# Fitting a minibinder to a strand edge of an Exiguobacterium ligase

An exposed β-strand edge asks a binder to satisfy backbone hydrogen bonds while fitting the side chains around them. At this site those include a leucine, a tryptophan and tyrosines, with acidic and basic residues in the neighboring loops. The target is UDP-N-acetylmuramoylalanyl-D-glutamyl-2,6-diaminopimelate ligase from Exiguobacterium, and the sequence here may be a single domain of it.

Target sequence: MQERTLRDVLATLDSVLSWSYLDHPEEMTIRGIGTTPEKINKMFLYICKRPINERGVDLVRAAIRNGAVAIVTDRPIDARVPVIYCRDVERAREQLQTLFAMEGNHAKHTER

The binder is a 77-residue miniprotein. Its third strand pairs with the target's strand edge, and its second helix lies across the adjoining surface.

Starting design: SAPEEFRAAVRRVAGDELEVLEARPVDYPPGTLLARVEDRAGFVVTQQLQLSNPGRADYDFVARVIAYILRRREARQ

In silico complex, binder last:
Amino acid sequence: MQERTLRDVLATLDSVLSWSYLDHPEEMTIRGIGTTPEKINKMFLYICKRPINERGVDLVRAAIRNGAVAIVTDRPIDARVPVIYCRDVERAREQLQTLFAMEGNHAKHTER
Amino acid sequence: SAPEEFRAAVRRVAGDELEVLEARPVDYPPGTLLARVEDRAGFVVTQQLQLSNPGRADYDFVARVIAYILRRREARQ
Repeated sequence: MQERTLRDVLATLDSVLSWSYLDHPEEMTIRGIGTTPEKINKMFLYICKRPINERGVDLVRAAIRNGAVAIVTDRPIDARVPVIYCRDVERAREQLQTLFAMEGNHAKHTER
Repeated sequence: SAPEEFRAAVRRVAGDELEVLEARPVDYPPGTLLARVEDRAGFVVTQQLQLSNPGRADYDFVARVIAYILRRREARQ
């Protein structure tokens, strides 16, 4: 799984509605993605699929504790990391899985 | 215009409880609107909107996000 920036993330997503203000998204490294807090490591992006209740808030807090530096979601949250709001979180998940699954072989050969 | 649509959405969602301080296009990222909204307690939220072919519901969603964040921060005071 190859490192990306938050700028790369914003560029690959096509259902984005808004995001927390950020001056320099190209300077924020994203090392991976996760859909559950247990899958989150340092400098990961947490994809928060529709929380049901207060448990959803606890999952966000756990993901941040585990190292999430940004969140993708389709519902309002108040978090201390940048939050990207998408109309379709499942589509966003698919796009991000593709972005982070691109191995160096494909990335090395696309710019030639 | 996108600034007018966003201001209308804030009024639909929150009436006079929220004030739009800014709603203006910015050069980067392309197609982005910078929105700043203040509540009566003086808390301010800034969001960047990137709405491709937006409808009323899209603006309403972003306005609801902003209102939610302000409400949560106010409750912490």

Nothing here rests on measurement: the structures and the effects of the mutations are all computed.

## L49T

Threonine in place of L49, on binder strand 3, is computed to be unfavorable relative to the starting design. The leucine rests against target S18. Threonine hydrogen-bonds to that serine instead, and binder V62 loses its own contact with it. The polar bond apparently does not repay the lost packing, so the starting design remains the current lead.

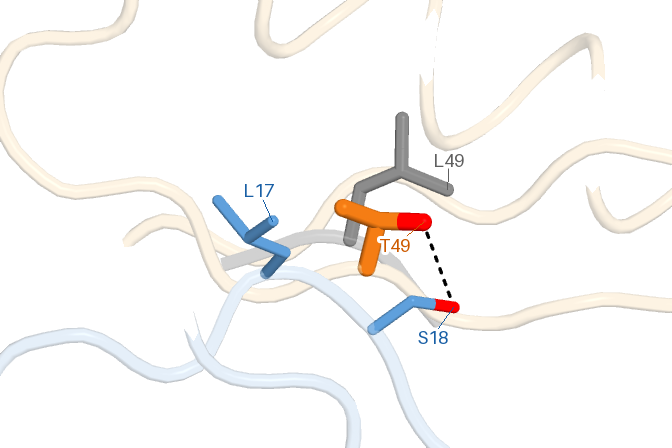
L49T, with the old side chain in gray, the new one in orange, and target L17 and S18 in blue. Each close-up shows one of several predicted models, with close polar atoms joined by dashes; the text counts only contacts that most of the models share.

## Q50N

Predicted affinity rises with Q50N, one residue further along the strand. The backbone pairing with target L17 persists, while the side chain leaves target W19, settles against L17 and hydrogen-bonds to the backbone of target V16. Binder L49 and L51 lose their packing against target S18 and L17, respectively. A shorter side chain may simply fit this end of the strand better. This variant becomes the current lead.

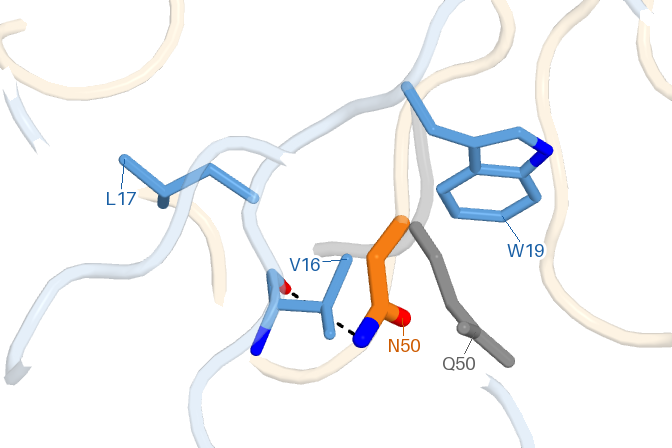
Q50N beside target V16, L17 and W19.

## L49F

The L49F variant is predicted to bind worse than the current lead. In the lead, L49 only grazes target L17, S18 and W19. Phenylalanine makes fuller contact with L17, and the backbone of binder Q48 gains a hydrogen bond to S18, but binder F61 comes away from target D74. The ring may disturb the seating of the nearby helix. Leucine stays.

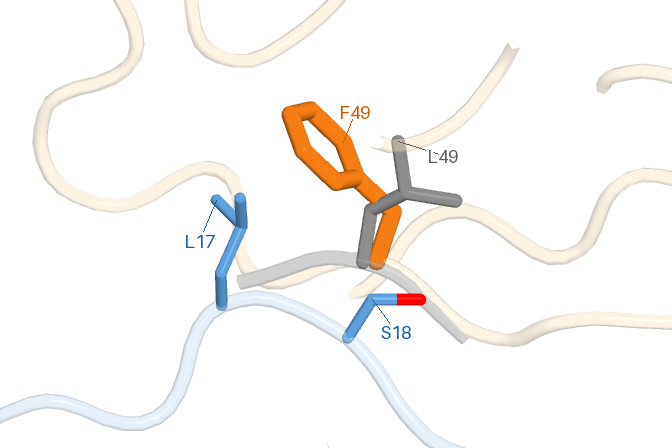
L49F with target L17 and S18.

## P54M

P54M, in the binder loop between strand 3 and helix 2, has a positive predicted effect. Proline only brushes target R87, methionine only brushes target L17, and binder N50 loses its packing against L17. These contacts do not explain the gain, although removing proline's backbone constraint could let the loop relax. The mutation joins Q50N in the current lead.

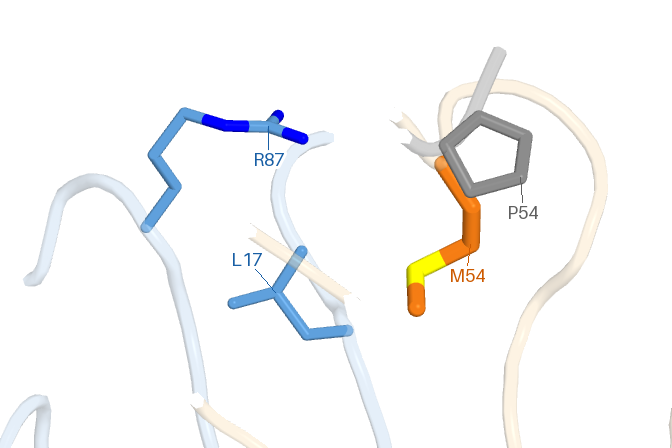
P54M near target L17 and R87.

## F61I

Predicted binding is weaker with F61I on binder helix 2. The phenyl ring spans target L17, D74 and Y85, whereas isoleucine reaches only L17. This patch seems to need a broad side chain as well as a hydrophobic one, and the lead keeps F61.

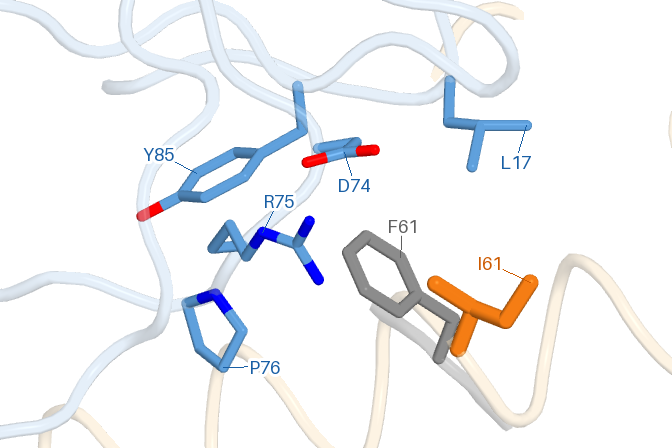
F61I among target L17, D74, R75, P76 and Y85.

## L34E

L34E, on binder strand 2, leaves predicted affinity about where it was. Both side chains lie against target Y21, with glutamate's methylenes presumably standing in for the leucine. The mutation is not carried forward.

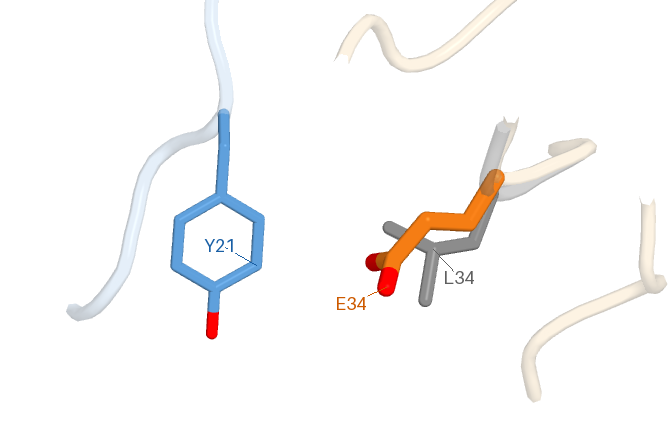
L34E next to target Y21.

## D58E

Lengthening the acid on binder helix 2 with D58E is computed to be favorable. Aspartate already touches target L17 and forms a salt bridge with target R87. Glutamate does the same and also lies along the arginine. In the preceding binder loop, N53 gains hydrogen bonds to the backbone of target D14 and V16, and M54 closes onto L17. The extra methylene plausibly lets the ion pair form while the loop sits more snugly. The current lead now carries Q50N, P54M and D58E.

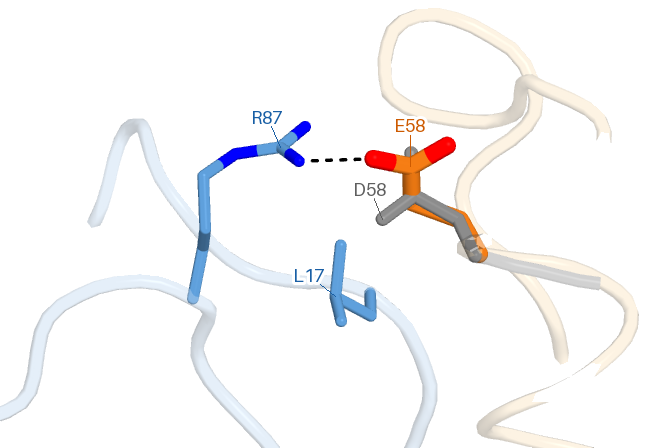
D58E with target L17 and R87.

## Y28E

The predicted effect of Y28E is essentially neutral. This binder loop tyrosine leans on target R7 and hydrogen-bonds to it, while glutamate finds no lasting partner despite its complementary charge. The R7 contact therefore appears to contribute little. The lead retains tyrosine.

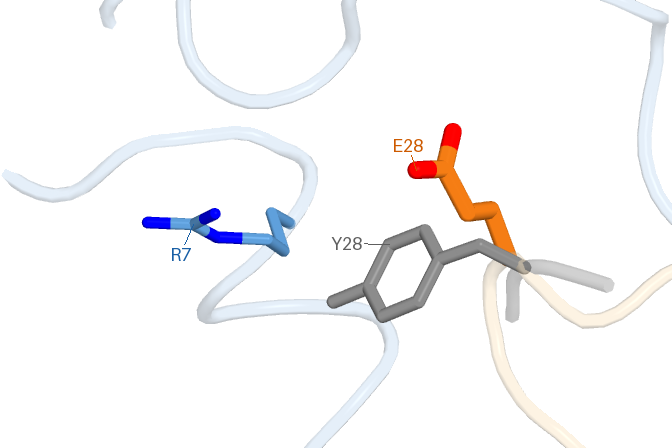
Y28E and target R7.

## E58W

With E58W, predicted affinity falls. Tryptophan still covers target L17 and R87 but cannot form the salt bridge. Binder N53 now bonds to R87 through its side chain instead of its backbone, and binder F61 loses contact with target R75. Taken with the aspartate comparison, this suggests that the position needs both reach and negative charge. E58 is kept.

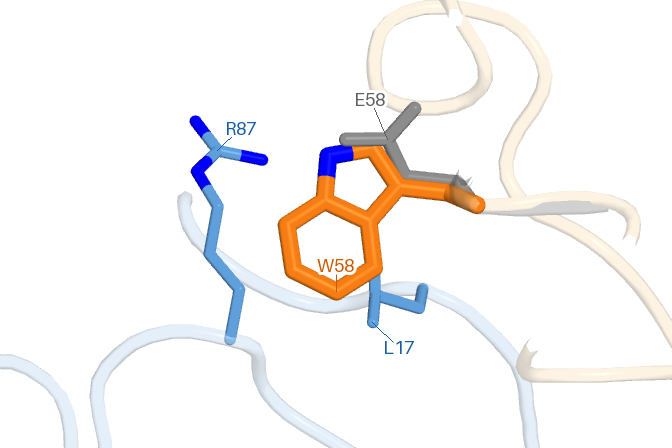
E58W beside target L17 and R87.

## Q47L

The Q47L variant, altered on binder strand 3, is predicted to bind about as well as the current lead. A hydrogen bond to target S18 gives way to nonpolar contact with target W19. Meanwhile the backbone of binder Q48 picks up a bond to S18, and binder N50 shifts its packing from target V16 to W19. The exchanges seem to cancel, and Q47 stays.

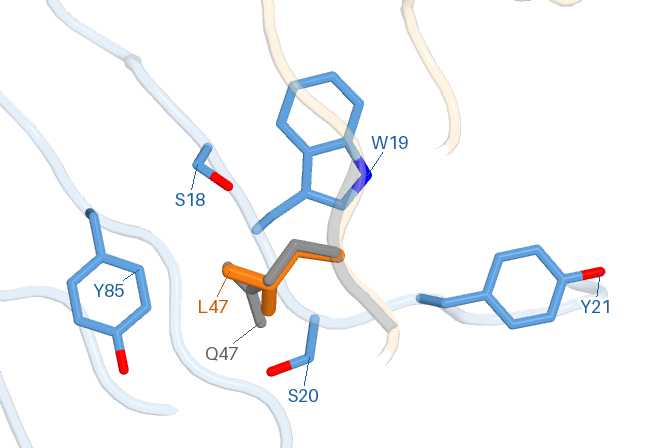
Q47L with target S18, W19, S20, Y21 and Y85.

## Q48F

Q48F makes no appreciable difference to predicted binding. Phenylalanine preserves the backbone pairing with target W19 and the packing against W19 and target Y21. It gives up glutamine's side-chain hydrogen bond to W19, and binder Y28 disengages from target R7. Pairing and coverage of the aromatic residues may matter more here than the amide does. The lead is unchanged.

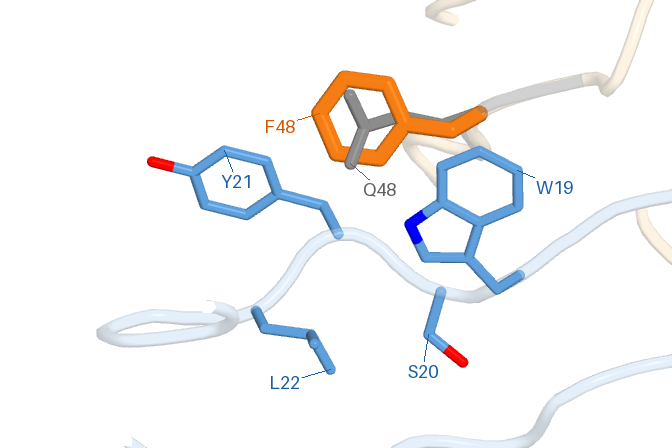
Q48F alongside target W19, S20, Y21 and L22.

## L49Y

Predicted affinity falls sharply with L49Y. Tyrosine presses against target S18, where leucine only skims the strand. Binder N50 loses its packing against target V16, and binder N53 loses its hydrogen bonds to the backbone of target D14 and V16. As with phenylalanine, an aromatic ring gains a local contact while others are lost, probably because its bulk shifts the binder. Leucine is retained.

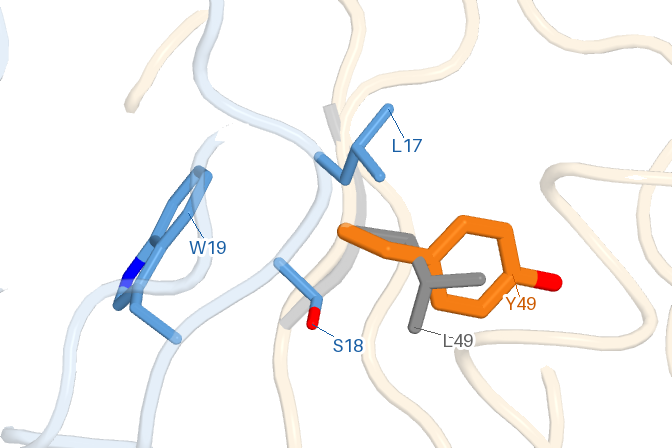
L49Y with target L17, S18 and W19.

## R73A

Trimming binder helix 2 with R73A is computed to be roughly neutral. The salt bridge to target D78 disappears, as does the contact between binder I69 and that aspartate. Binder R76 also pairs with D78, which may make R73 dispensable. Alanine is not adopted.

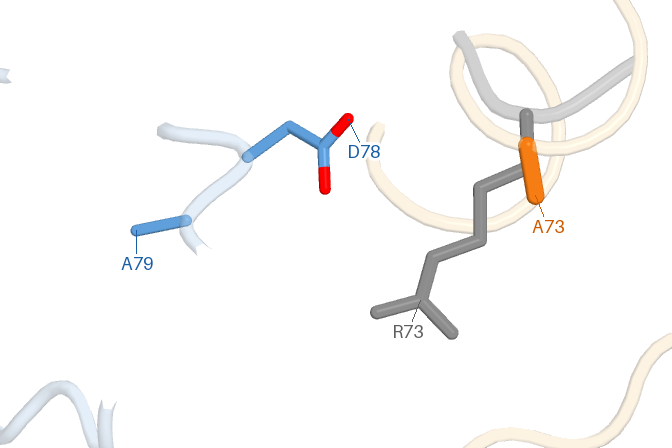
R73A near target D78 and A79.

## R73K

With R73K, predicted affinity holds about level. Lysine keeps the positive charge but makes no persistent contact with the target, and binder I69 again lets go of target D78. Together with the alanine variant, this suggests that the arginine's salt bridge is worth little. The lead keeps R73.

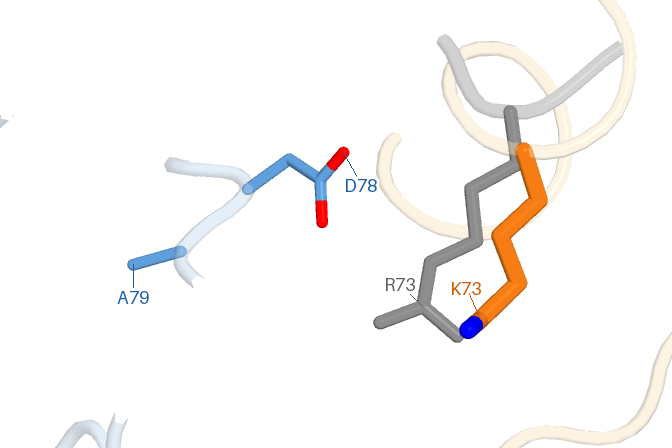
R73K near target D78 and A79.

## Y28V

Predicted binding is much the same with Y28V. Valine loses the tyrosine's hydrogen bond and packing with target R7 and finds no stable replacement. An acid and a small hydrophobe are thus both tolerated, as expected for a peripheral position. Y28 remains in the lead.

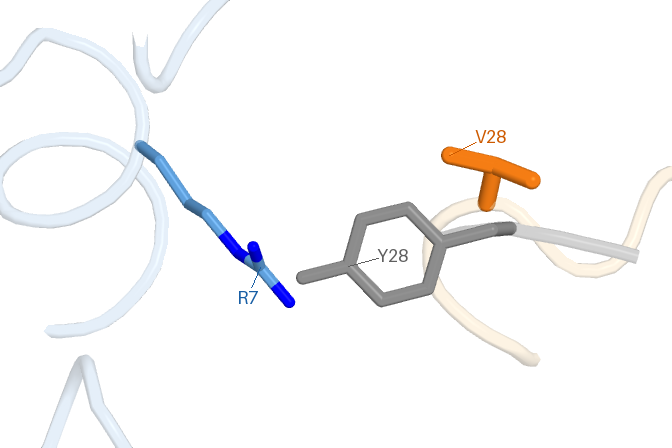
Y28V and target R7.

## N50L

N50L is predicted to bind about as well as the current lead. Leucine maintains the backbone pairing with target L17 but loses the hydrogen bond and packing with target V16, and binder Y28 parts from target R7. The V16 hydrogen bond is therefore unlikely to be the whole reason that asparagine outperforms glutamine. Leucine and asparagine have similar length and branching, so shape may count for more. Asparagine stays.

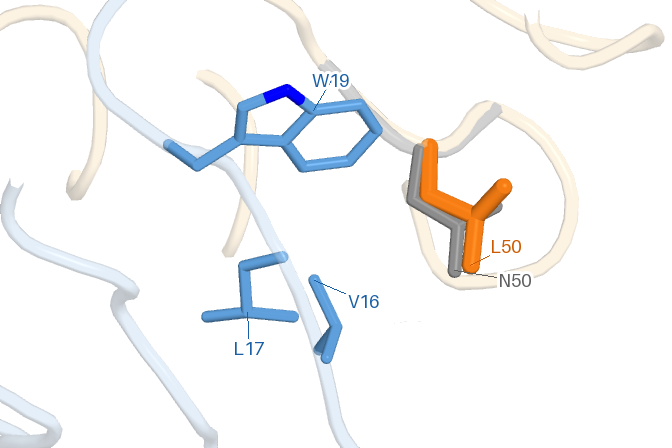
N50L beside target V16, L17 and W19.

## The design with Q50N, P54M and D58E

The best design overall combines Q50N, P54M and D58E. It is predicted to bind far better than the starting design, and its interface is modelled with confidence.

Final design: SAPEEFRAAVRRVAGDELEVLEARPVDYPPGTLLARVEDRAGFVVTQQLNLSNMGRAEYDFVARVIAYILRRREARQ

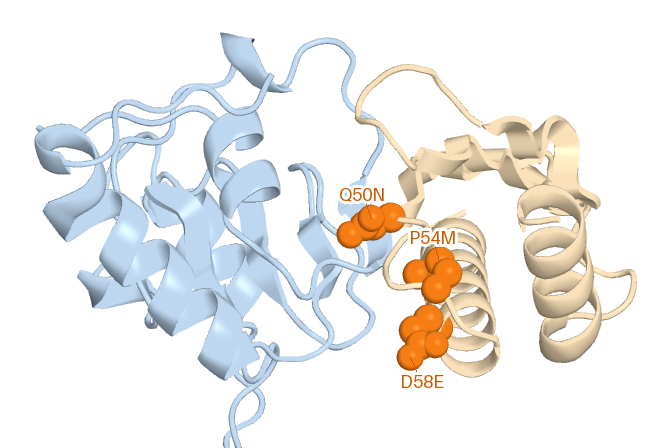
The whole final complex, with the target in pale blue, the binder in pale orange, and side chains that differ from the start as orange spheres.

## What this target wants from a binder

The predictions favor a paired strand flanked by a well-seated loop and helix. Binder T46, Q48 and N50 pair through their backbones with target Y21, W19 and L17, respectively. Side chains along this strand have some freedom, with leucine tolerated at binder position 47 and phenylalanine at 48. At position 50, asparagine is preferred to the longer glutamine, and leucine does about as well as asparagine. Position 49 is more selective despite its slight contact with the target: leucine fares better than threonine, phenylalanine and especially tyrosine.

The other clear preferences cluster around target L17 and R87. The models favor a broad aromatic ring at binder position 61, reaching from target L17 to Y85, and glutamate at binder position 58, offering both packing and a salt bridge to target R87. Methionine is preferred to proline at binder position 54, beside N53 and its bonds to the target backbone.

Further along the helix, binder V65, Y68 and I69 cover target P76 through D78, though no variant tests them directly. Binder positions 28, 34 and 73 tolerate the substitutions tried, with no predicted gain. The changes to avoid, on these predictions, are a small polar or bulky aromatic residue at binder position 49, loss of the ring at 61, and exchange of the acid at 58 for uncharged bulk.